The target is phosphoribosylpyrophosphate synthetase from Fulvivirga.

Target sequence: MAIHNLKPMSEVMEDLKNEGYATDFNFRNNELHNDDNGKVFKPAEVTVKEEYRFEGETNPGDSNILYVIETTSGDKGILINAYGADADVDLEEFLKGAQHEDHEYKS

Starting nanobody, numbered sequentially along the chain: EVQLVESGGGLVQPGRSLTLSCAASGFTGRFFFMGWYRQAPGKQRELVAAILKKLIYYADSVKGRFTISRDNAKNSIYLQMNSLRPEDTALYYCAAQPTLRDPTYWGQGTQVTVSS

A model of the two together, with the target as the first chain:
């Protein structure tokens, strides 16, 4: 589950940048895209390292999830999903085929 | 070169409103991140409100009072600050990051002072 309320967004973004998560992935047409280099990834090529959910906002933050992603090709980055359940259906199906790492929360 | 110019600061009484503006130049695409930070004397700079792609963020201290918005045609963001309090007194900085790989660029700041 996303780390919430213990880490402000500015700290999350700075940490990810320092750890080399520099690709801004986009999900479209049922594929994960690295628009920096034009690569496209299938679910089996994707590992979700962490999820951050930014909640408690009046709107539209209740639906916003940031996924931390590594690919088998070594691309490291993030995927931001700001759409509600309808957009999440295709992404959720895609992510079912990906690997997911669990991380112990520490404060 | 990315340049950010803030405007709209000033001296206002508690309970009043201000709108800050930030115009960006030197980048032709949509910014990955644009936001407002503030820094009061003797304190660390803190993120107040931001737009990260479609994700909108507010600090707890301003939720319900401040609204960030973006005008992509003008490459600008705005901060509507309502119900201003003395503790909102700070130098407000616009910040923008063109892509995730780029550094964050900063404006010079615009002073907001809330006092009787």
């Amino acid at each position: 589950m996303a780390i919430h309320n213990l880490k402000p967004m500015s700290e999350v973004m700075e940490d990810l940048k320092n750890e080399g998560y520099a690709t801004d992935f986009n999900f479209r047409n049922n594929e994960l895209h690295n628009d920096d280099n034009g690569k496209v990834f299938k679910p089996a090529e994707v590992t979700v390292k962490e999820e951050y959910r930014f909640e408690g906002e009046t709107n539209p933050g209740d639906s916003n999830i940031l996924y931390v992603i590594e690919t088998t090709s070594g691309d490291k980055g993030i995927l931001i999903n700001a759409y509600g359940a309808d957009a999440d259906v295709d992404l959720e199906e895609f992510l079912k085929g990906a690997q997911h790492e669990d991380h112990e929360y520490k404060s | 070169e990315v340049q950010l110019v803030e405007s709209g600061g000033g001296l206002v009484q508690p309970g009043r409103s201000l709108t800050l503006s930030c115009a960006a130049s030197g980048f032709t695409g949509r910014f990955f991140f644009m936001g407002w930070y503030r820094q009061a004397p003797g304190k660390q700079r803190e993120l107040v409100a931001a737009i990260l792609k479609k994700l909108i963020y507010y600090a707890d201290s301003v939720k319900g009072r401040f609204t960030i918005s973006r005008d992509n045609a003008k490459n600008s963001i705005y901060l509507q600050m309502n119900s201003l309090r003395p503790e909102d007194t700070a130098l407000y900085y616009c910040a923008a990051q063109p892509t995730l790989r780029d550094p964050t660029y900063w404006g010079q700041g615009t002073q907001v002072t809330v006092s009787s």

Every structure here is modelled, and every effect on binding is a computed judgement of the interface rather than a measurement.

## Step 1: Leu52Arg

The predicted effect of Leu52Arg on binding is a loss. In the starting design, Leu52 of CDR2 rests against the target's Met13 and Ile80, whereas the arginine variant has no reliable bound pose. A long, charged side chain probably sits poorly between these nonpolar residues. The starting design remains the best design so far.

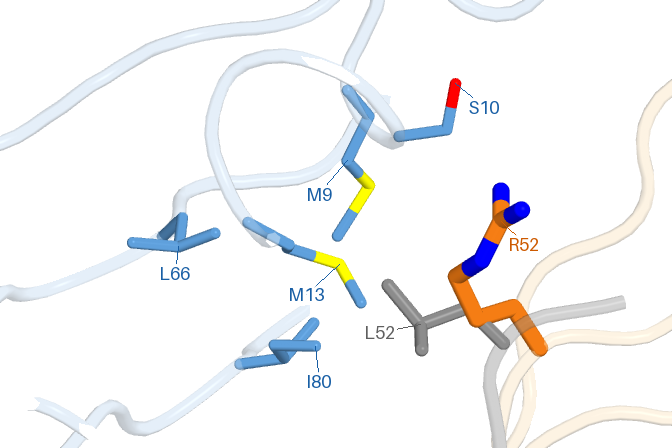
Leu52Arg, with the old side chain in gray, the new one in orange, and target residues including Met9, Met13 and Ile80 in blue. These views use one predicted model apiece and draw its polar contacts as dashes; only those that persist from model to model count as bonds in the text.

## Step 2: Lys53Gly

The Lys53Gly variant is predicted to lose a great deal of affinity. Lys53, also in CDR2, forms a salt bridge with target Asp24, hydrogen-bonds to Asn26 and lies against Ile80. Glycine has no side chain to do any of this and may also loosen the loop. The variant cannot be placed with confidence, and lysine stays.

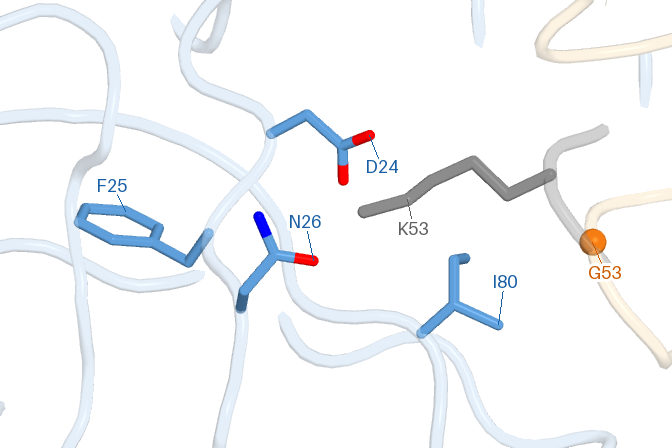
Lys53Gly beside target Asp24, Phe25, Asn26 and Ile80.

## Step 3: Leu100Thr

With Leu100Thr installed, the nanobody is expected to be a far inferior binder. Leu100 in CDR3 nestles against target Ala22, Thr23 and Ile78. Threonine is shorter and more polar, so it probably covers this patch less well, although the modelled complex is too uncertain to show it. Leucine is kept.

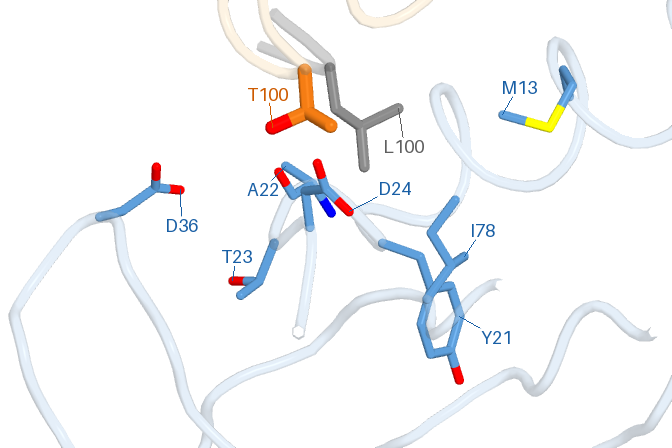
Leu100Thr laid onto the earlier design's pose, near target Ala22, Thr23 and Ile78.

## Step 4: Lys54Thr

The computed call for Lys54Thr is a large gain in binding. Lys54 in CDR2 leans on target Ala82, while threonine only grazes Ile80, Asn81 and Ala82. Elsewhere, binder Phe32 leaves target Ile80, and binder Asp102 loses its backbone hydrogen bond to target Lys17.

These contacts do not explain the gain. Possibly a compact, neutral residue is easier to accommodate here than a long, charged one. This variant becomes the best design so far.

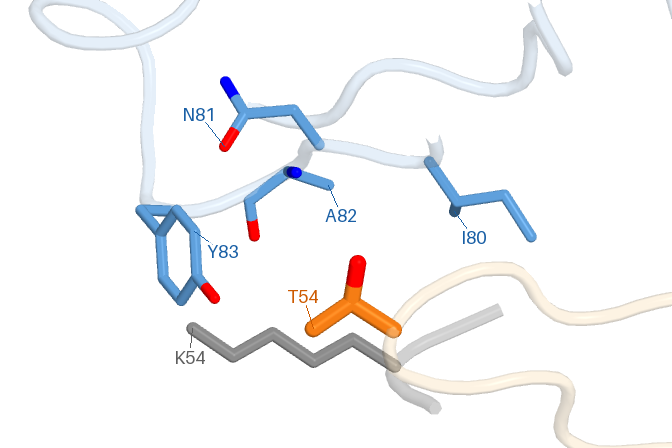
Lys54Thr alongside target Ile80, Asn81, Ala82 and Tyr83.

## Step 5: Gln97Gly

The Gln97Gly variant is expected to bind much more weakly than the best design so far. Gln97 in CDR3 only brushes target Lys17, yet the variant has no dependable pose. So light a contact hardly accounts for the loss, and glycine may instead make the loop too flexible. Glutamine stays.

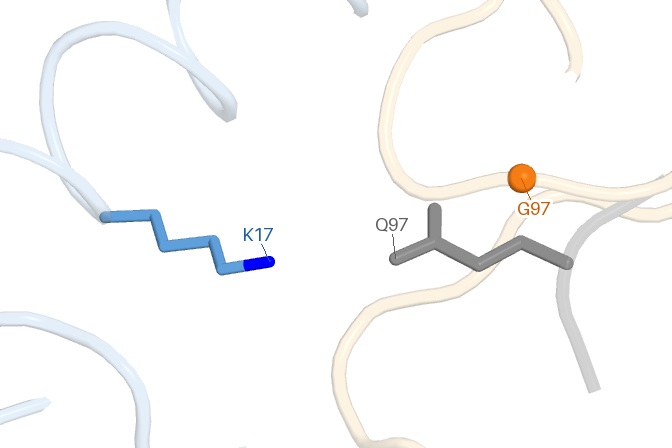
Gln97Gly near target Lys17.

## Step 6: Leu52Val

With Leu52Val in place, the nanobody is predicted to be an inferior binder. Leu52 now reaches target Met9, Met13 and Ile80. Valine, one carbon smaller, keeps Met9 and Ile80 but loses Met13. Together with the arginine result, this suggests that the position needs both nonpolar character and reach, and leucine is retained.

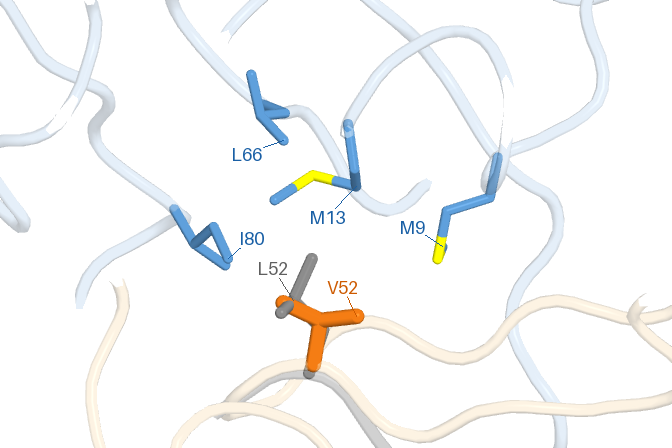
Leu52Val among target Met9, Met13, Leu66 and Ile80.

## Step 7: Leu100Asp

The binding prediction for Leu100Asp is a large loss. Binder Leu100 lies across target Ala22, Thr23, Asp24 and Ile78, and no convincing complex emerges with aspartate. As with threonine, nonpolar surface is given up, and the new charge may also repel target Asp24. The substitution is dropped.

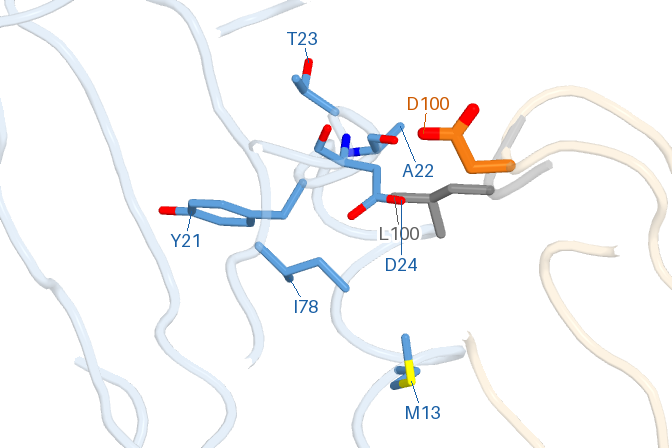
Leu100Asp beside target Ala22, Thr23, Asp24 and Ile78.

## Step 8: Thr54Phe

The Thr54Phe variant is computed to lose much of its affinity. Binder Thr54 skims the target loop around Asn81 and Ala82, while the phenylalanine variant cannot be positioned reliably. Since lysine also fares much worse than threonine, there may be little room for a large side chain. Threonine stays.

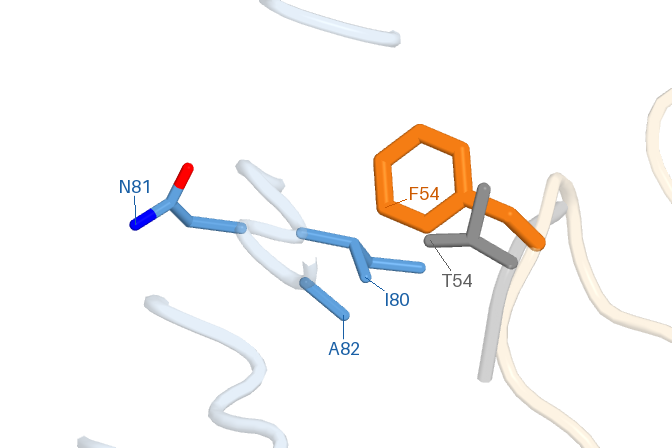
Thr54Phe next to target Ile80, Asn81 and Ala82.

## Step 9: Leu55Phe

Carrying Leu55Phe, the nanobody is expected to be a much poorer binder. Leu55 in CDR2 fits among target Met9, Phe54, Asn64 and Ile80, but phenylalanine makes only glancing contact with Asn64 and Ala82. Binder Phe32 shifts from target Ile78 to Ile80, and binder Leu47 and Tyr57 lose target Ser10 and Met9, respectively. The ring seems too bulky for the site, displacing the wider interface. Leucine is kept.

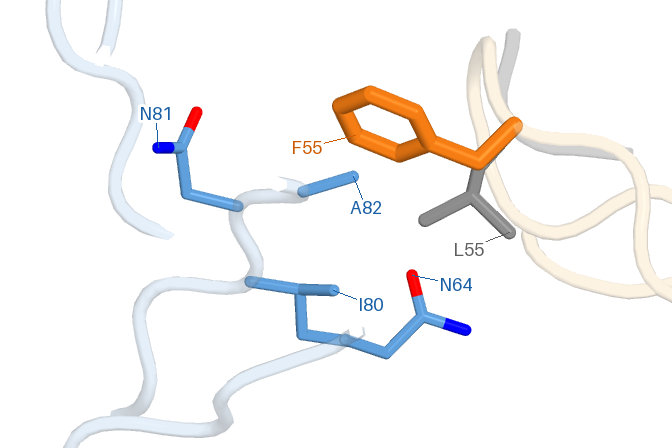
Leu55Phe, with the old binder laid onto the new pose, near target Asn64, Ile80 and Ala82.

## Step 10: Arg101Trp

For Arg101Trp, the computed call is a steep loss of binding. Arg101 in CDR3 rests on target Ala22 and forms a salt bridge with Asp36. Tryptophan cannot supply that charge pairing, a likely reason for the loss, though the variant's placement is uncertain. Arginine remains.

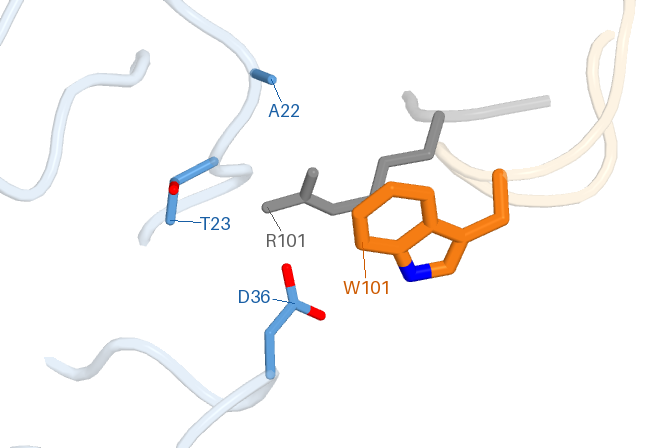
Arg101Trp laid onto the earlier design's pose, with target Ala22, Thr23 and Asp36.

## Step 11: Phe32Asn

The Phe32Asn variant is predicted to bind far more weakly. Phe32 in CDR1 contacts target Met13, Asp24 and Ile78, and the asparagine variant yields no trustworthy pose. A polar amide is probably a poor neighbor for the methionine and isoleucine, whose side chains offer it little hydrogen bonding. The substitution is not kept.

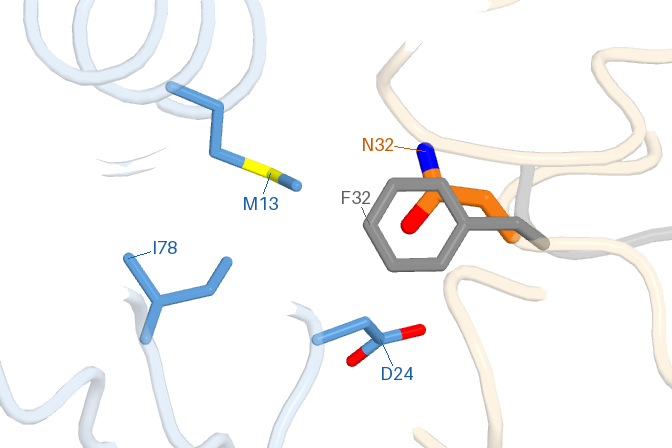
Phe32Asn facing target Met13, Asp24 and Ile78.

## Step 12: Tyr57Asp

With Tyr57Asp installed, the nanobody is predicted to be a superior binder. Tyr57 in CDR2 touches target Met9 and Phe54. Aspartate keeps these contacts and adds a hydrogen bond to the backbone of Met9. That residue lies at the start of a helix, where exposed backbone NH groups often suit a negative charge.

Backbone hydrogen bonds also appear between binder Thr54 and target Glu57, and between binder Ile56 and target Glu55. Binder Arg30 gains a hydrogen bond to target Tyr83, while binder Leu55 lets go of target Met9. The strand-like pairing of CDR2 plausibly contributes to the gain. This becomes the best design so far, carrying Lys54Thr and Tyr57Asp.

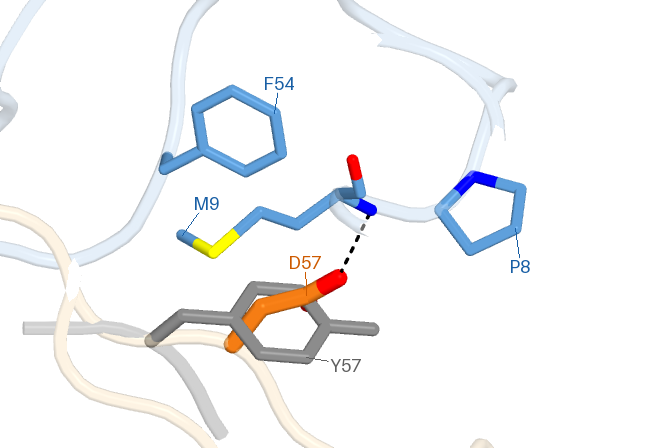
Tyr57Asp beside target Pro8, Met9 and Phe54.

## Step 13: Phe32Leu

The binding prediction for Phe32Leu is a gain. Where binder Phe32 lies against target Met13, Asp24 and Ile78, leucine merely brushes Asp24. However, binder Phe33 now settles onto target Met9 and Met13, and framework Tyr37 meets target Ser10. In exchange, the Arg30 hydrogen bond disappears, and binder Leu100 and Arg101 lose packing against target Asp24 and Asp36, respectively.

A smaller side chain that stays nonpolar, unlike asparagine, may let its neighbors close in on the target helix. The substitution joins the best design so far.

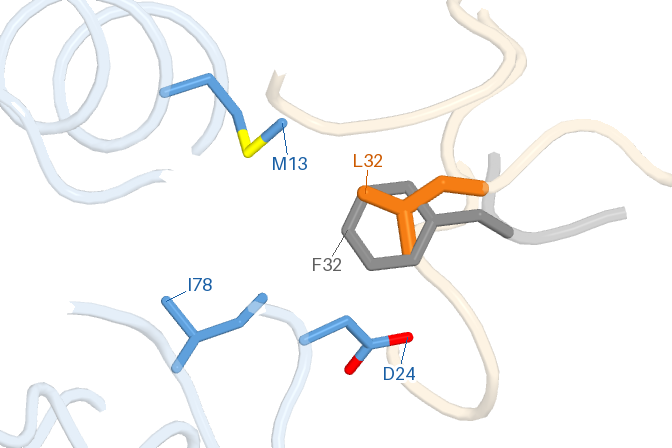
Phe32Leu with target Met13, Asp24 and Ile78.

## Step 14: Leu55Asp

The Leu55Asp variant is expected to suffer a large drop in affinity. Binder Leu55 now sits among target Phe54, Asn64, Leu66 and Ile80, and with aspartate the bound arrangement is unresolved. Burying a charge in this mostly hydrophobic site is probably costly. Taken with the phenylalanine result, both shape and polarity seem to matter. Leucine stays.

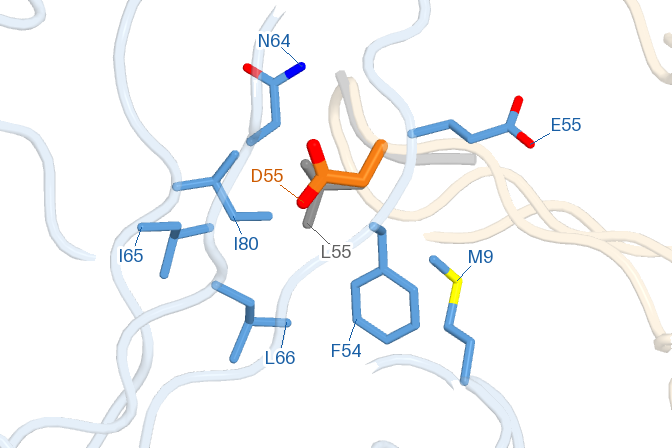
Leu55Asp laid onto the earlier design's pose, among target Phe54, Asn64, Leu66 and Ile80.

## Step 15: Lys53Tyr

With Lys53Tyr, the nanobody is modelled as a weaker binder. Tyrosine preserves the lysine's contact with target Ile80 but loses both the packing and the salt bridge with Asp24. Binder Thr54 also parts from target Tyr83. Glycine and tyrosine both remove the positive charge, which suggests that it matters here. Lysine is retained.

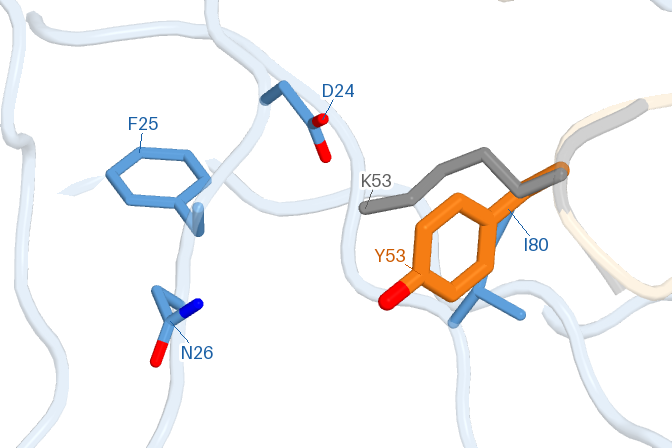
Lys53Tyr near target Asp24, Asn26 and Ile80.

## Step 16: Thr104Val

The computed call for Thr104Val is essentially no change in binding. Thr104 in CDR3 only grazes target Lys17, and the similarly sized valine makes no consistent contact. Binder Leu100 loses target Thr23, and binder Arg101 loses a hydrogen bond to the backbone of target Ala22, at no evident cost. The position appears peripheral, and threonine stays.

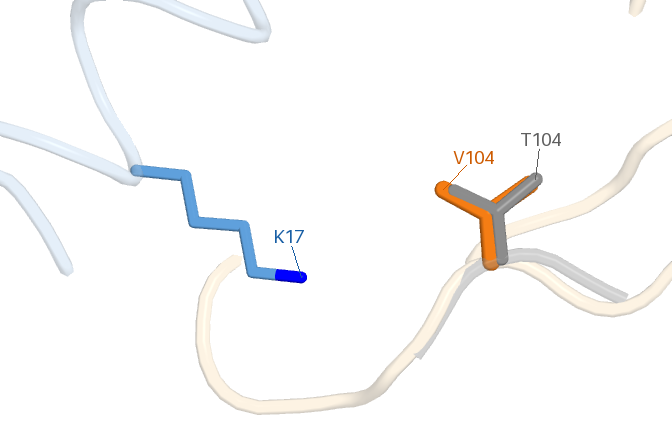
Thr104Val near target Lys17.

## Step 17: Thr54Pro

The Thr54Pro variant is predicted to lose affinity sharply. Binder Thr54 now pairs its backbone with that of target Glu57 and leans on Tyr83. Proline lacks a backbone NH and restricts the shape of the chain, either of which could disrupt the pairing, though there is no reliable pose to confirm this. Threonine is kept.

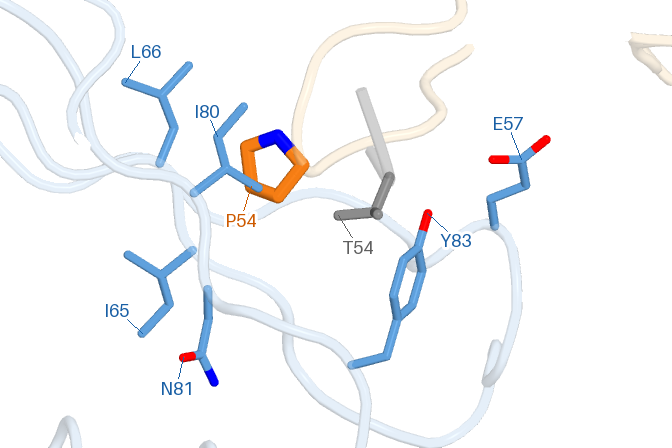
Thr54Pro laid onto the earlier design's pose, near target Glu57, Asn81 and Tyr83.

## Step 18: Asp102Leu

With Asp102Leu installed, the nanobody is expected to be a roughly equivalent binder. Both residues at this CDR3 position make only faint contact with target Lys17, so the charge seems to contribute little. Binder Thr54 loses its contact with target Tyr83 without a clear penalty. The substitution is not carried forward.

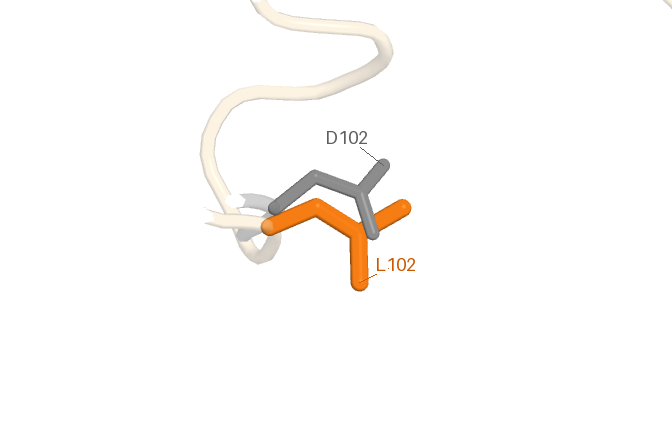
Asp102Leu, with no target residue close enough to be drawn.

## The resulting design

The best design overall comes from step 13 and combines Phe32Leu, Lys54Thr and Tyr57Asp. It is predicted to bind far better than the starting nanobody, and its interface is modelled with confidence.

Final sequence: EVQLVESGGGLVQPGRSLTLSCAASGFTGRFLFMGWYRQAPGKQRELVAAILKTLIDYADSVKGRFTISRDNAKNSIYLQMNSLRPEDTALYYCAAQPTLRDPTYWGQGTQVTVSS

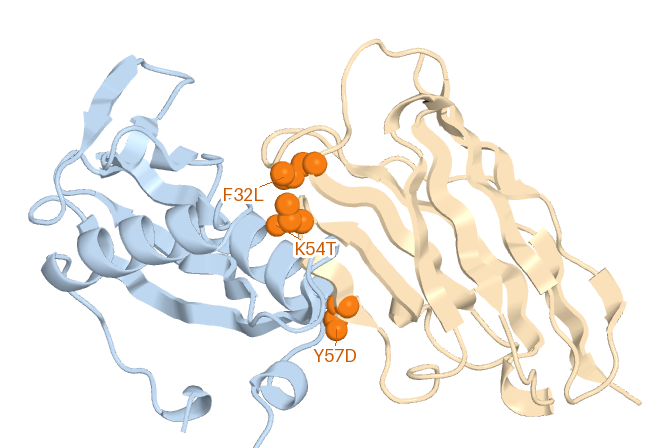
The final complex, with the target in pale blue, the binder in pale orange and the side chains that differ from the start as orange spheres.

## What this target wants

The predictions favor well-fitted leucines at the heart of the interface. Binder Leu52 covers target Met9, Met13 and Ile80, Leu55 fits among target Phe54, Asn64, Leu66 and Ile80, and Leu100 covers target Ala22, Thr23 and Ile78. Binder Phe33, Tyr37 and Leu47 add packing along the target helix, and position 32 does best with a moderately sized nonpolar residue.

Charges are favored where they have a specific partner: binder Lys53 with target Asp24, Arg101 with target Asp36, and Asp57 with the backbone of target Met9. Framework Arg70 also pairs with target Glu57, though no substitution tests it. Binder position 54 does best with compact threonine, in a stretch of CDR2 whose backbone pairs with target Glu55 and Glu57.

The predictions argue against charging or shortening the central leucines, removing the positive charges at binder positions 53 and 101, or placing phenylalanine at 54 or 55. They also disfavor proline at 54, asparagine at 32 and glycine at 97. Positions 102 and 104 tolerate the nonpolar residues tried, with no predicted gain.